# Mutating a nanobody against Galdieria replication factor A protein 3

The starting design is a 112-residue nanobody (VHH) that sits across strands and neighbouring loops of its target, replication factor A protein 3 from Galdieria. All structures, and all gains, losses and ties reported here, are computed estimates rather than measurements.

Target sequence: MTTVSALPTEKAPFVNGSTIRQYVGKKVFIAGKVISLREGTLLVQTSDQQQLQIFGSRCTVGEGVPILCLVFVSPNGTATEIQTFPAGNNFDLNLYEEVSKFCNGPFASLF

Starting design: EVQLVESGGGLVQAGGSLRLSCVASGISVRISDIAWYRQPPGNERDWVATIGPGHIFYADSVKGRFTVSRDNAKNTLYLQMNSLEPEDTATYYCWDIRRDIWGQGTLVTVSS

This is the structural model for those sequences.
Amino acid sequence: MTTVSALPTEKAPFVNGSTIRQYVGKKVFIAGKVISLREGTLLVQTSDQQQLQIFGSRCTVGEGVPILCLVFVSPNGTATEIQTFPAGNNFDLNLYEEVSKFCNGPFASLF
Amino acid sequence: EVQLVESGGGLVQAGGSLRLSCVASGISVRISDIAWYRQPPGNERDWVATIGPGHIFYADSVKGRFTVSRDNAKNTLYLQMNSLEPEDTATYYCWDIRRDIWGQGTLVTVSS
């Protein structure tokens, strides 16, 4: 069970590390697990086990903690943080991965 | 209060050059991630370029023709546009990514 009791109101697709590259120049939601934060640059392991570099992060959670981010997508597997939402330690990244596949698969028109 | 104000738009012949400015207040351009977007008439906004601390990215359609830069002392971003084509006709905006704040835009018209 996630600690996020309501979804953010920003309209953006939920993506994973594989599908984010389709959205260069767009806003997306992406979840993952914190690998490191150095000088405002956040490195995240995505729900599909890829790495994403996020600039301008104000993330305060430690390594291994799940997060959900609204980001602006840049080339080459990078992004800029718009906002990080609390996810809590019980956030289910496997469930998030299934949701992201629906957003970018046969059911994409529903989102 | 954060504000972004674009200027420098106008009419230019194809092949020409133009430099746009984005003056920021309430934030520091030195440490901010700010993007340039453009909206061609009757079309959606397209991303042009992003500049942040230690990184710059360009859309493929403008690489080699457009250059972003900043002047930290004037708290201003620039978009230098060279080799302009009629397809570059648009209203150009700067956008503070993290704060989701847009400028009012400046119109660029490229005549053939």

Numbering runs sequentially along each chain, without an antibody scheme. In the binder's framework, Y37 hydrogen-bonds to the backbone of target G25 and touches F72, while W47 covers target V24, G25, F72 and P75. D33 in CDR1 rests on target T80. In CDR2, H55 meets target F55, and F57 spans target F55, S74 and P75. In CDR3, W95 lies against target K27 and F72, I97 against target F72 and T80, and R98 against target R58, while D100 forms a salt bridge with target K27.

Mutant 1. Together, W95I, I97V and D100I are predicted to hurt binding badly, and no reliable pose emerges. Smaller side chains over target F72 and removal of the acid paired with target K27 may both contribute.

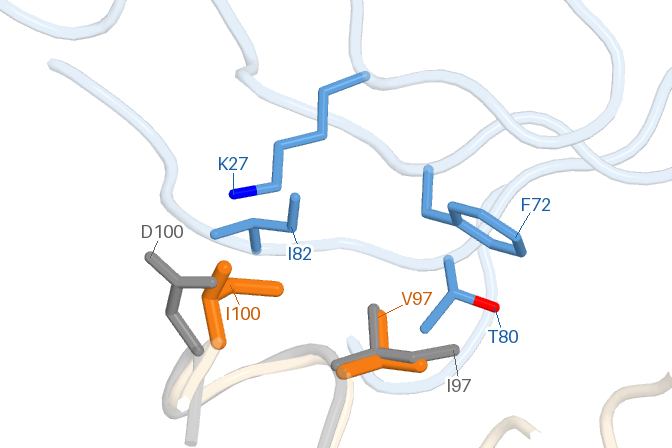
D100I and I97V overlaid on the earlier pose near target K27, F72 and T80, with old side chains gray, new ones orange and target residues blue. These views use one predicted model apiece and draw its polar contacts as dashes; the discussion ignores those that don't recur across predictions.

Mutant 2. With H55N in place, the nanobody is expected to bind far worse. Its placement becomes uncertain, perhaps because asparagine cannot replace the histidine ring against target F55.

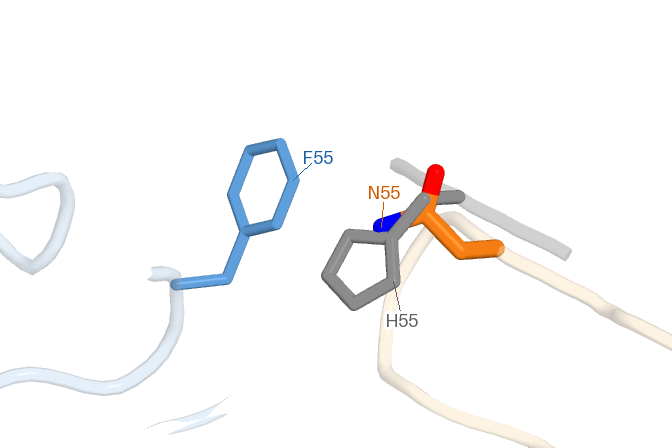
H55N beside target F55.

Mutant 3. The F57I, R98L, D100Q mutant is predicted to bind much less tightly than the running best, with no dependable pose. It gives up an aromatic contact with target F55 and the salt bridge to K27, and any relief of repulsion from target R58 apparently cannot compensate.

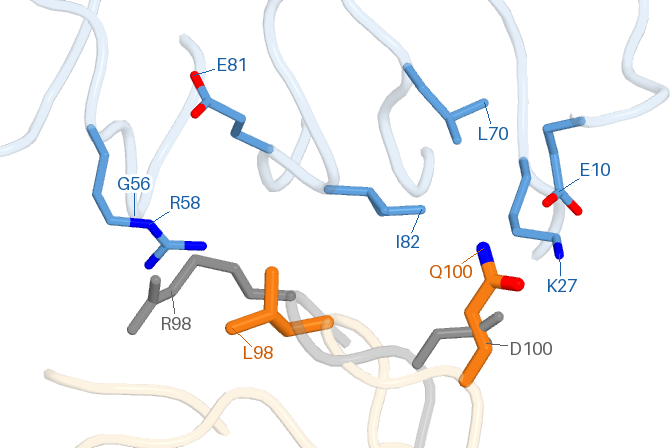
R98L and D100Q near target K27, R58 and E81.

Mutant 4. Against the running best, the modelled hold of T50L is about as firm. In CDR2, leucine presses on target F72, which threonine only grazes. The pose shifts, bringing binder R45 and Y93 onto target L7 and letting binder R98 hydrogen-bond to the backbone of target G56. These added contacts bring no clear benefit, so the starting design stays.

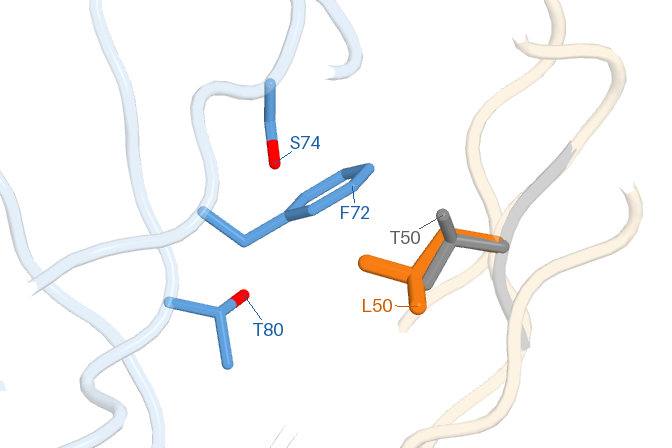
T50L near target F72, S74 and T80, with the old binder overlaid on the new pose.

Mutant 5. Combining T50L, F57D and I97L gives a predicted gain in binding. Binder L50 reaches target F72, D57 trades contact with target F55 for a hydrogen bond to S74, and L97 adds target I82 to F72 and T80. In the shifted pose, binder R98 bonds to the backbone at target G56 and I82, binder R45 meets target L7, and binder Y37 leaves F72. T50L alone is neutral, so the gain probably needs at least one of its companions. All three carry forward.

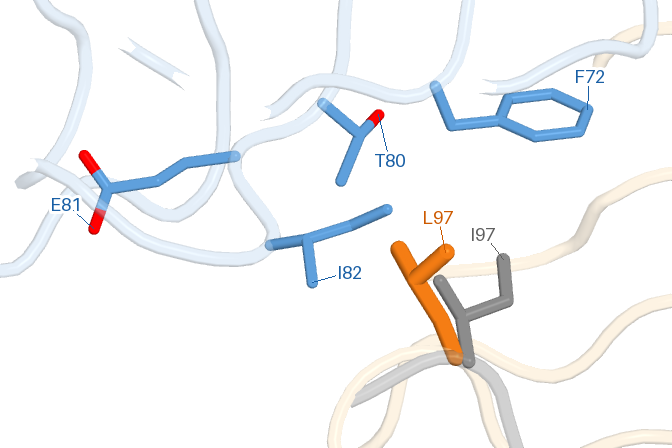
I97L near target F72, T80 and I82, with the old binder overlaid on the new pose.

Mutant 6. Computed binding strength for D33Q, W95Y and L97R falls far below the running best. No trustworthy pose results. Arginine may fit poorly in leucine's nonpolar site by target F72 and I82, though the mutations facing target T80 and K27 could also matter.

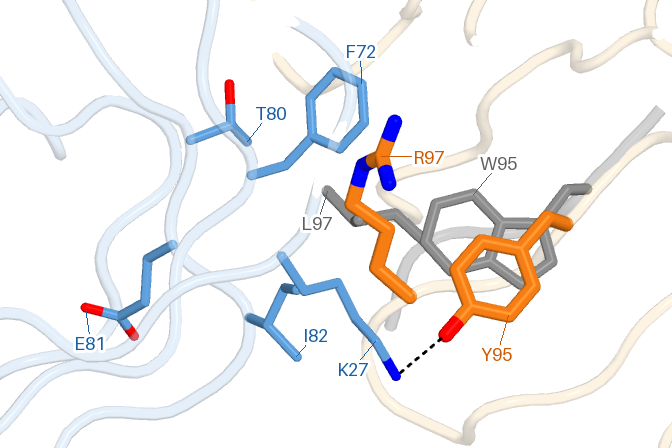
L97R and W95Y near target K27, F72 and I82.

Mutant 7. The R98K mutation helps predicted binding and joins the running best. Lysine keeps the backbone hydrogen bond to target G56, moves the other from I82 to E81, and lies against I82, still close to target R58. Salt bridges from this position to target E81 and from binder D100 to target K27 disappear. The smaller charged tip may simply fit these backbone groups better.

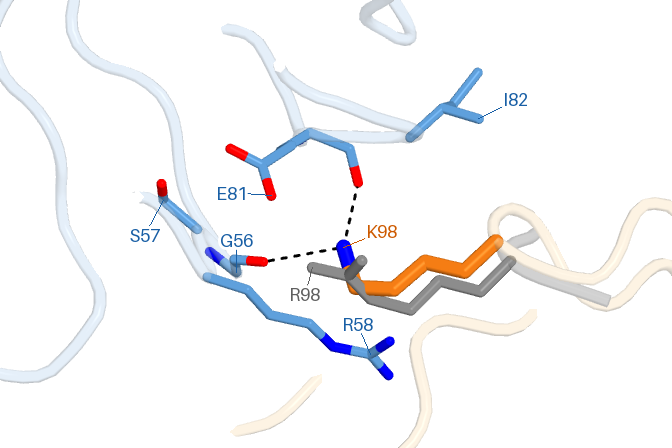
R98K among target G56, R58, E81 and I82.

Mutant 8. With L50P, the nanobody is expected to bind much worse, and it has no well-defined pose. Proline removes leucine's reach toward target F72 and, lacking a backbone NH, may distort the binder's strand.

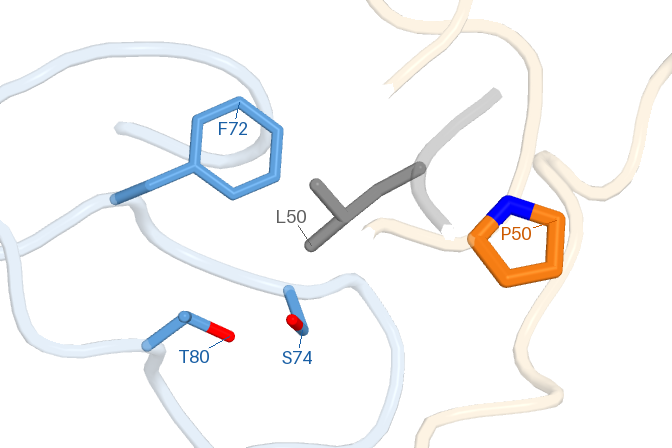
L50P near target F72, S74 and T80.

Mutant 9. The L50T, H55Y, D57F mutant is predicted to bind far less tightly than the running best. The pose shifts, although binder Y55 keeps histidine's contacts with target F55 and T80. Binder T50 only skims target F72, and F57 regains target F55 but loses the hydrogen bond to S74. Both reversions are plausible costs, but neither is isolated.

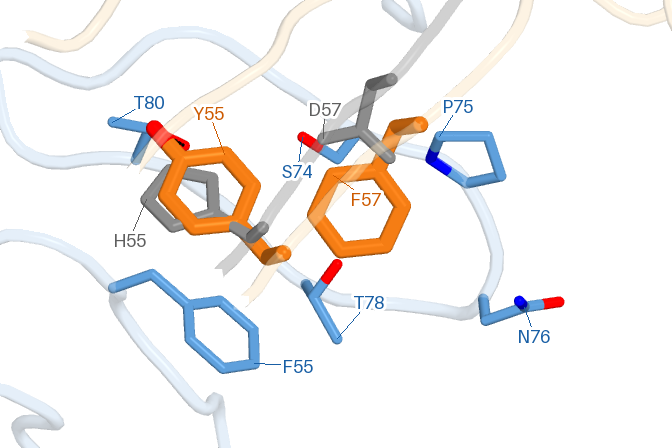
D57F and H55Y near target F55, S74, P75 and T80.

Mutant 10. With L50P, H55N and Y58L, the modelled hold is much looser than that of the running best, and the pose is unresolved. The first two are each damaging alone, so this says little about binder Y58, which only brushes target P75.

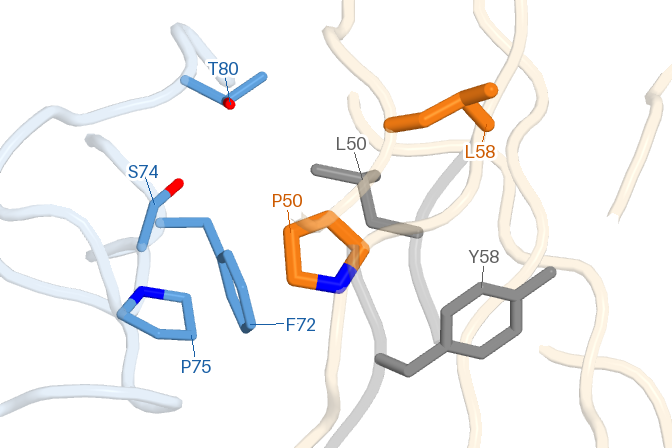
L50P and Y58L near target F72, S74 and P75.

Mutant 11. H55T, L97I and K98R bring a large predicted loss, without a credible pose. Removing the ring against target F55 echoes H55N, and restoring arginine undoes an earlier gain, but their shares cannot be separated.

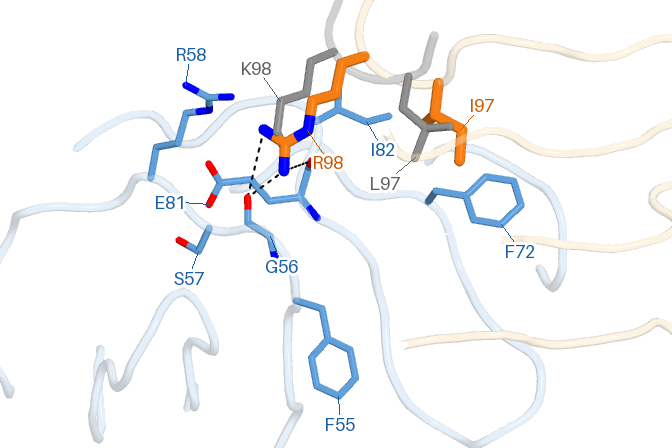
K98R and L97I near target G56, R58, F72 and I82.

Mutant 12. Computed binding strength for L50E is far below the running best. Glutamate still touches target F72 and even adds a hydrogen bond to T80, so the contacts alone do not explain the drop. A likely cost is stripping water from a charge beside an aromatic ring.

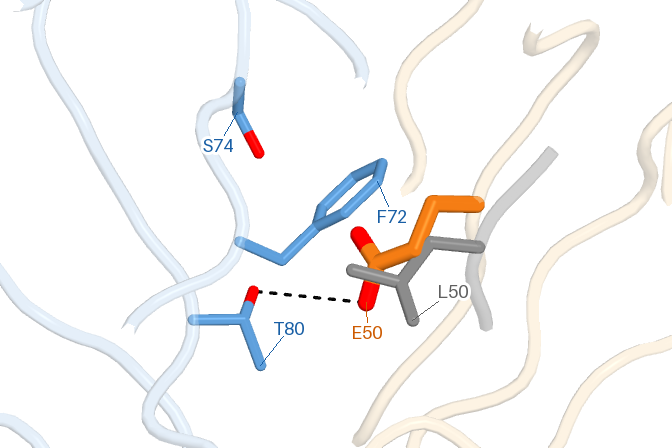
L50E near target F72, S74 and T80.

Mutant 13. Together, D57H, L97I and K98R hurt predicted binding. Binder H57 touches target F55 and S74 but loses the S74 hydrogen bond and the P75 contact. Binder R98 keeps lysine's backbone bonds without its packing against target R58 and I82. These losses seem likelier causes than I97, which retains leucine's partners, and added packing between binder H55 and target T80 does not offset them.

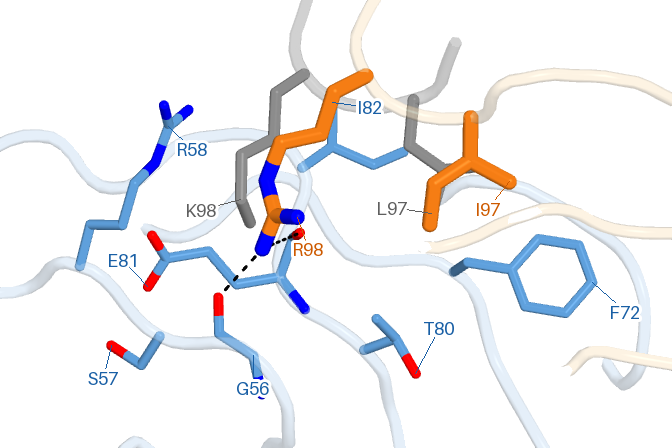
K98R and L97I near target R58, F72, E81 and I82.

Mutant 14. With L50G in place, binding is expected to be far worse, and placement is unreliable. Glycine has no side chain to offer target F72 and may also loosen the binder's backbone.

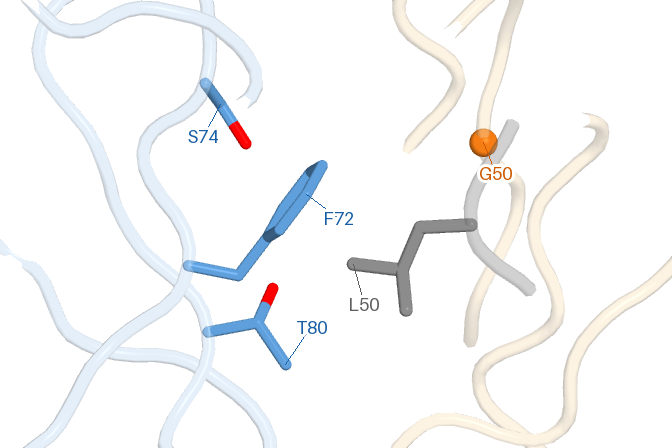
L50G near target F72, S74 and T80.

Mutant 15. The L50F, H55F, K98V mutant is predicted to bind much less tightly than the running best, with no settled pose. The new side chains cannot hydrogen-bond to target T80, G56 or E81, and binder F50 may crowd target F72.

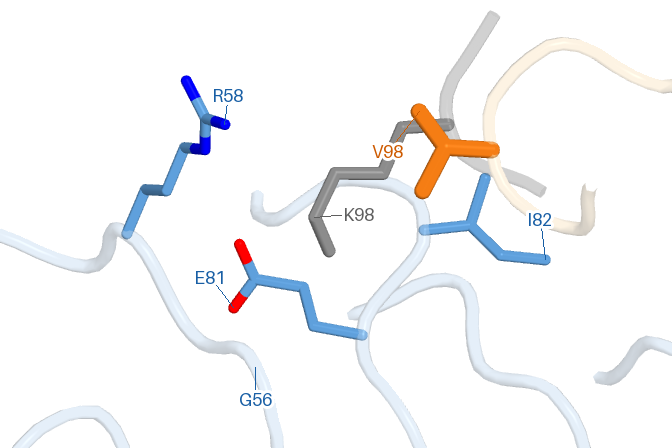
K98V near target G56, R58, E81 and I82.

Mutant 16. L50I, D57I and L97K leave the modelled hold far looser than that of the running best. Without a reliable pose, the suspects are the lost hydrogen bond to target S74, a charge near target F72 and I82, and altered branching at binder position 50.

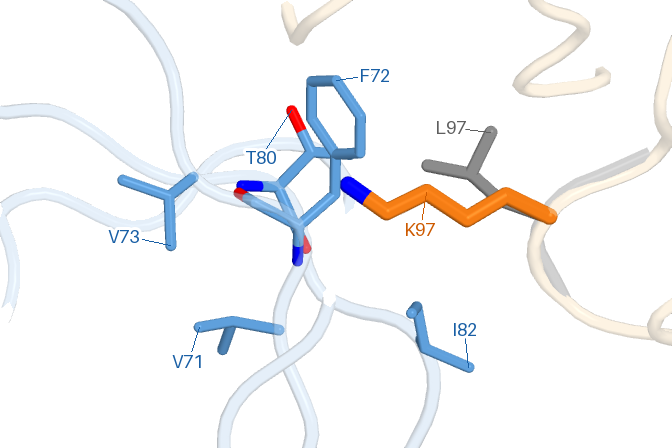
L97K overlaid on the earlier pose near target F72, T80 and I82.

Mutant 17. H55Y gives a predicted loss in binding. Tyrosine touches target F55 and T80 but lacks histidine's hydrogen bond to T80, and the returning salt bridge from binder D100 to target K27 does not compensate. Tyrosine does make that hydrogen bond in mutant 9, so the larger ring may just fit this pose less well. The steeper fall there suggests that the accompanying reversions also cost something.

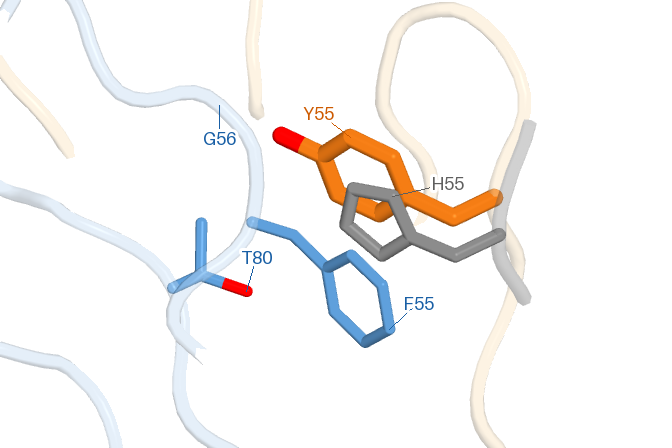
H55Y near target F55, G56 and T80.

Mutant 18. Computed binding strength for W95E is higher than for the running best, and the mutation is kept. Tryptophan merely rests against target K27, whereas glutamate forms a salt bridge with it. The pose shifts, with binder Y37 losing its bond to target G25 and W47 leaving target V24. Charge pairing plausibly outweighs both losses.

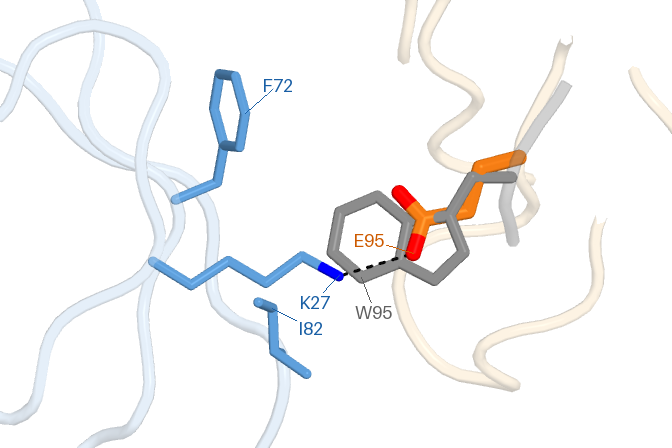
W95E near target K27, F72 and I82.

Mutant 19. Together, D57G, Y58N and E95Q are predicted to hurt binding severely. Binder G57 has no lasting target contact, Q95 only grazes target K27, and H55 loses its bond to target T80. Binder N58 stays at the edge of target P75. The lost polar contacts probably explain the fall, though none is tested alone.

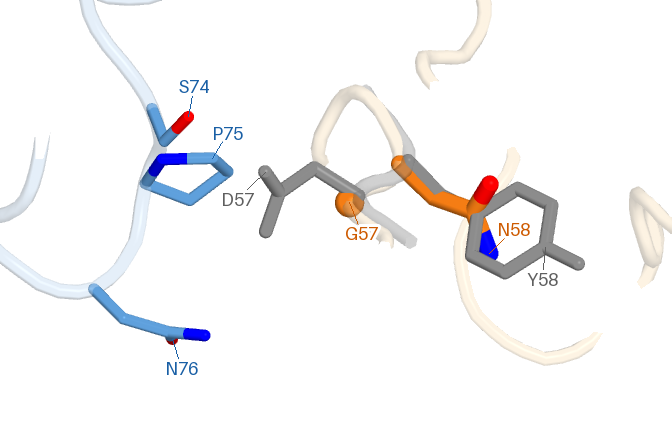
D57G and Y58N near target S74, P75 and N76.

The best design overall is mutant 18, carrying T50L, F57D, W95E, I97L and R98K. It is predicted to bind far better than the start, with a confidently modelled interface.

Final design: EVQLVESGGGLVQAGGSLRLSCVASGISVRISDIAWYRQPPGNERDWVALIGPGHIDYADSVKGRFTVSRDNAKNTLYLQMNSLEPEDTATYYCEDLKRDIWGQGTLVTVSS

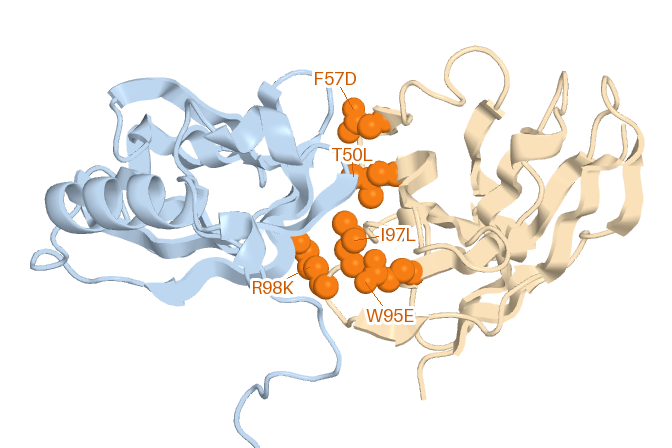
The whole final complex, with the target pale blue, the binder pale orange and side chains that differ from the start as orange spheres.

The predictions favor a nonpolar centre over target F72 and T80, supplied by binder W47, L50 and L97, although L97 is never tested alone. Around it they favor specific polar partners: binder H55 against target F55 and bonded to T80, binder D57 bonded to target S74, and binder K98 reaching the backbone of target G56 and E81. Target K27 favors an acid at binder position 95 and pairs with both E95 and D100 in the final model. Single mutations give the clearest support to histidine at 55, glutamate at 95 and lysine at 98.

The predictions disfavor proline, glycine or glutamate at binder position 50, and asparagine or tyrosine at 55. Less directly, the combined mutants argue against a positive charge at 97 and against giving up the hydrogen bonds at 57 and 98.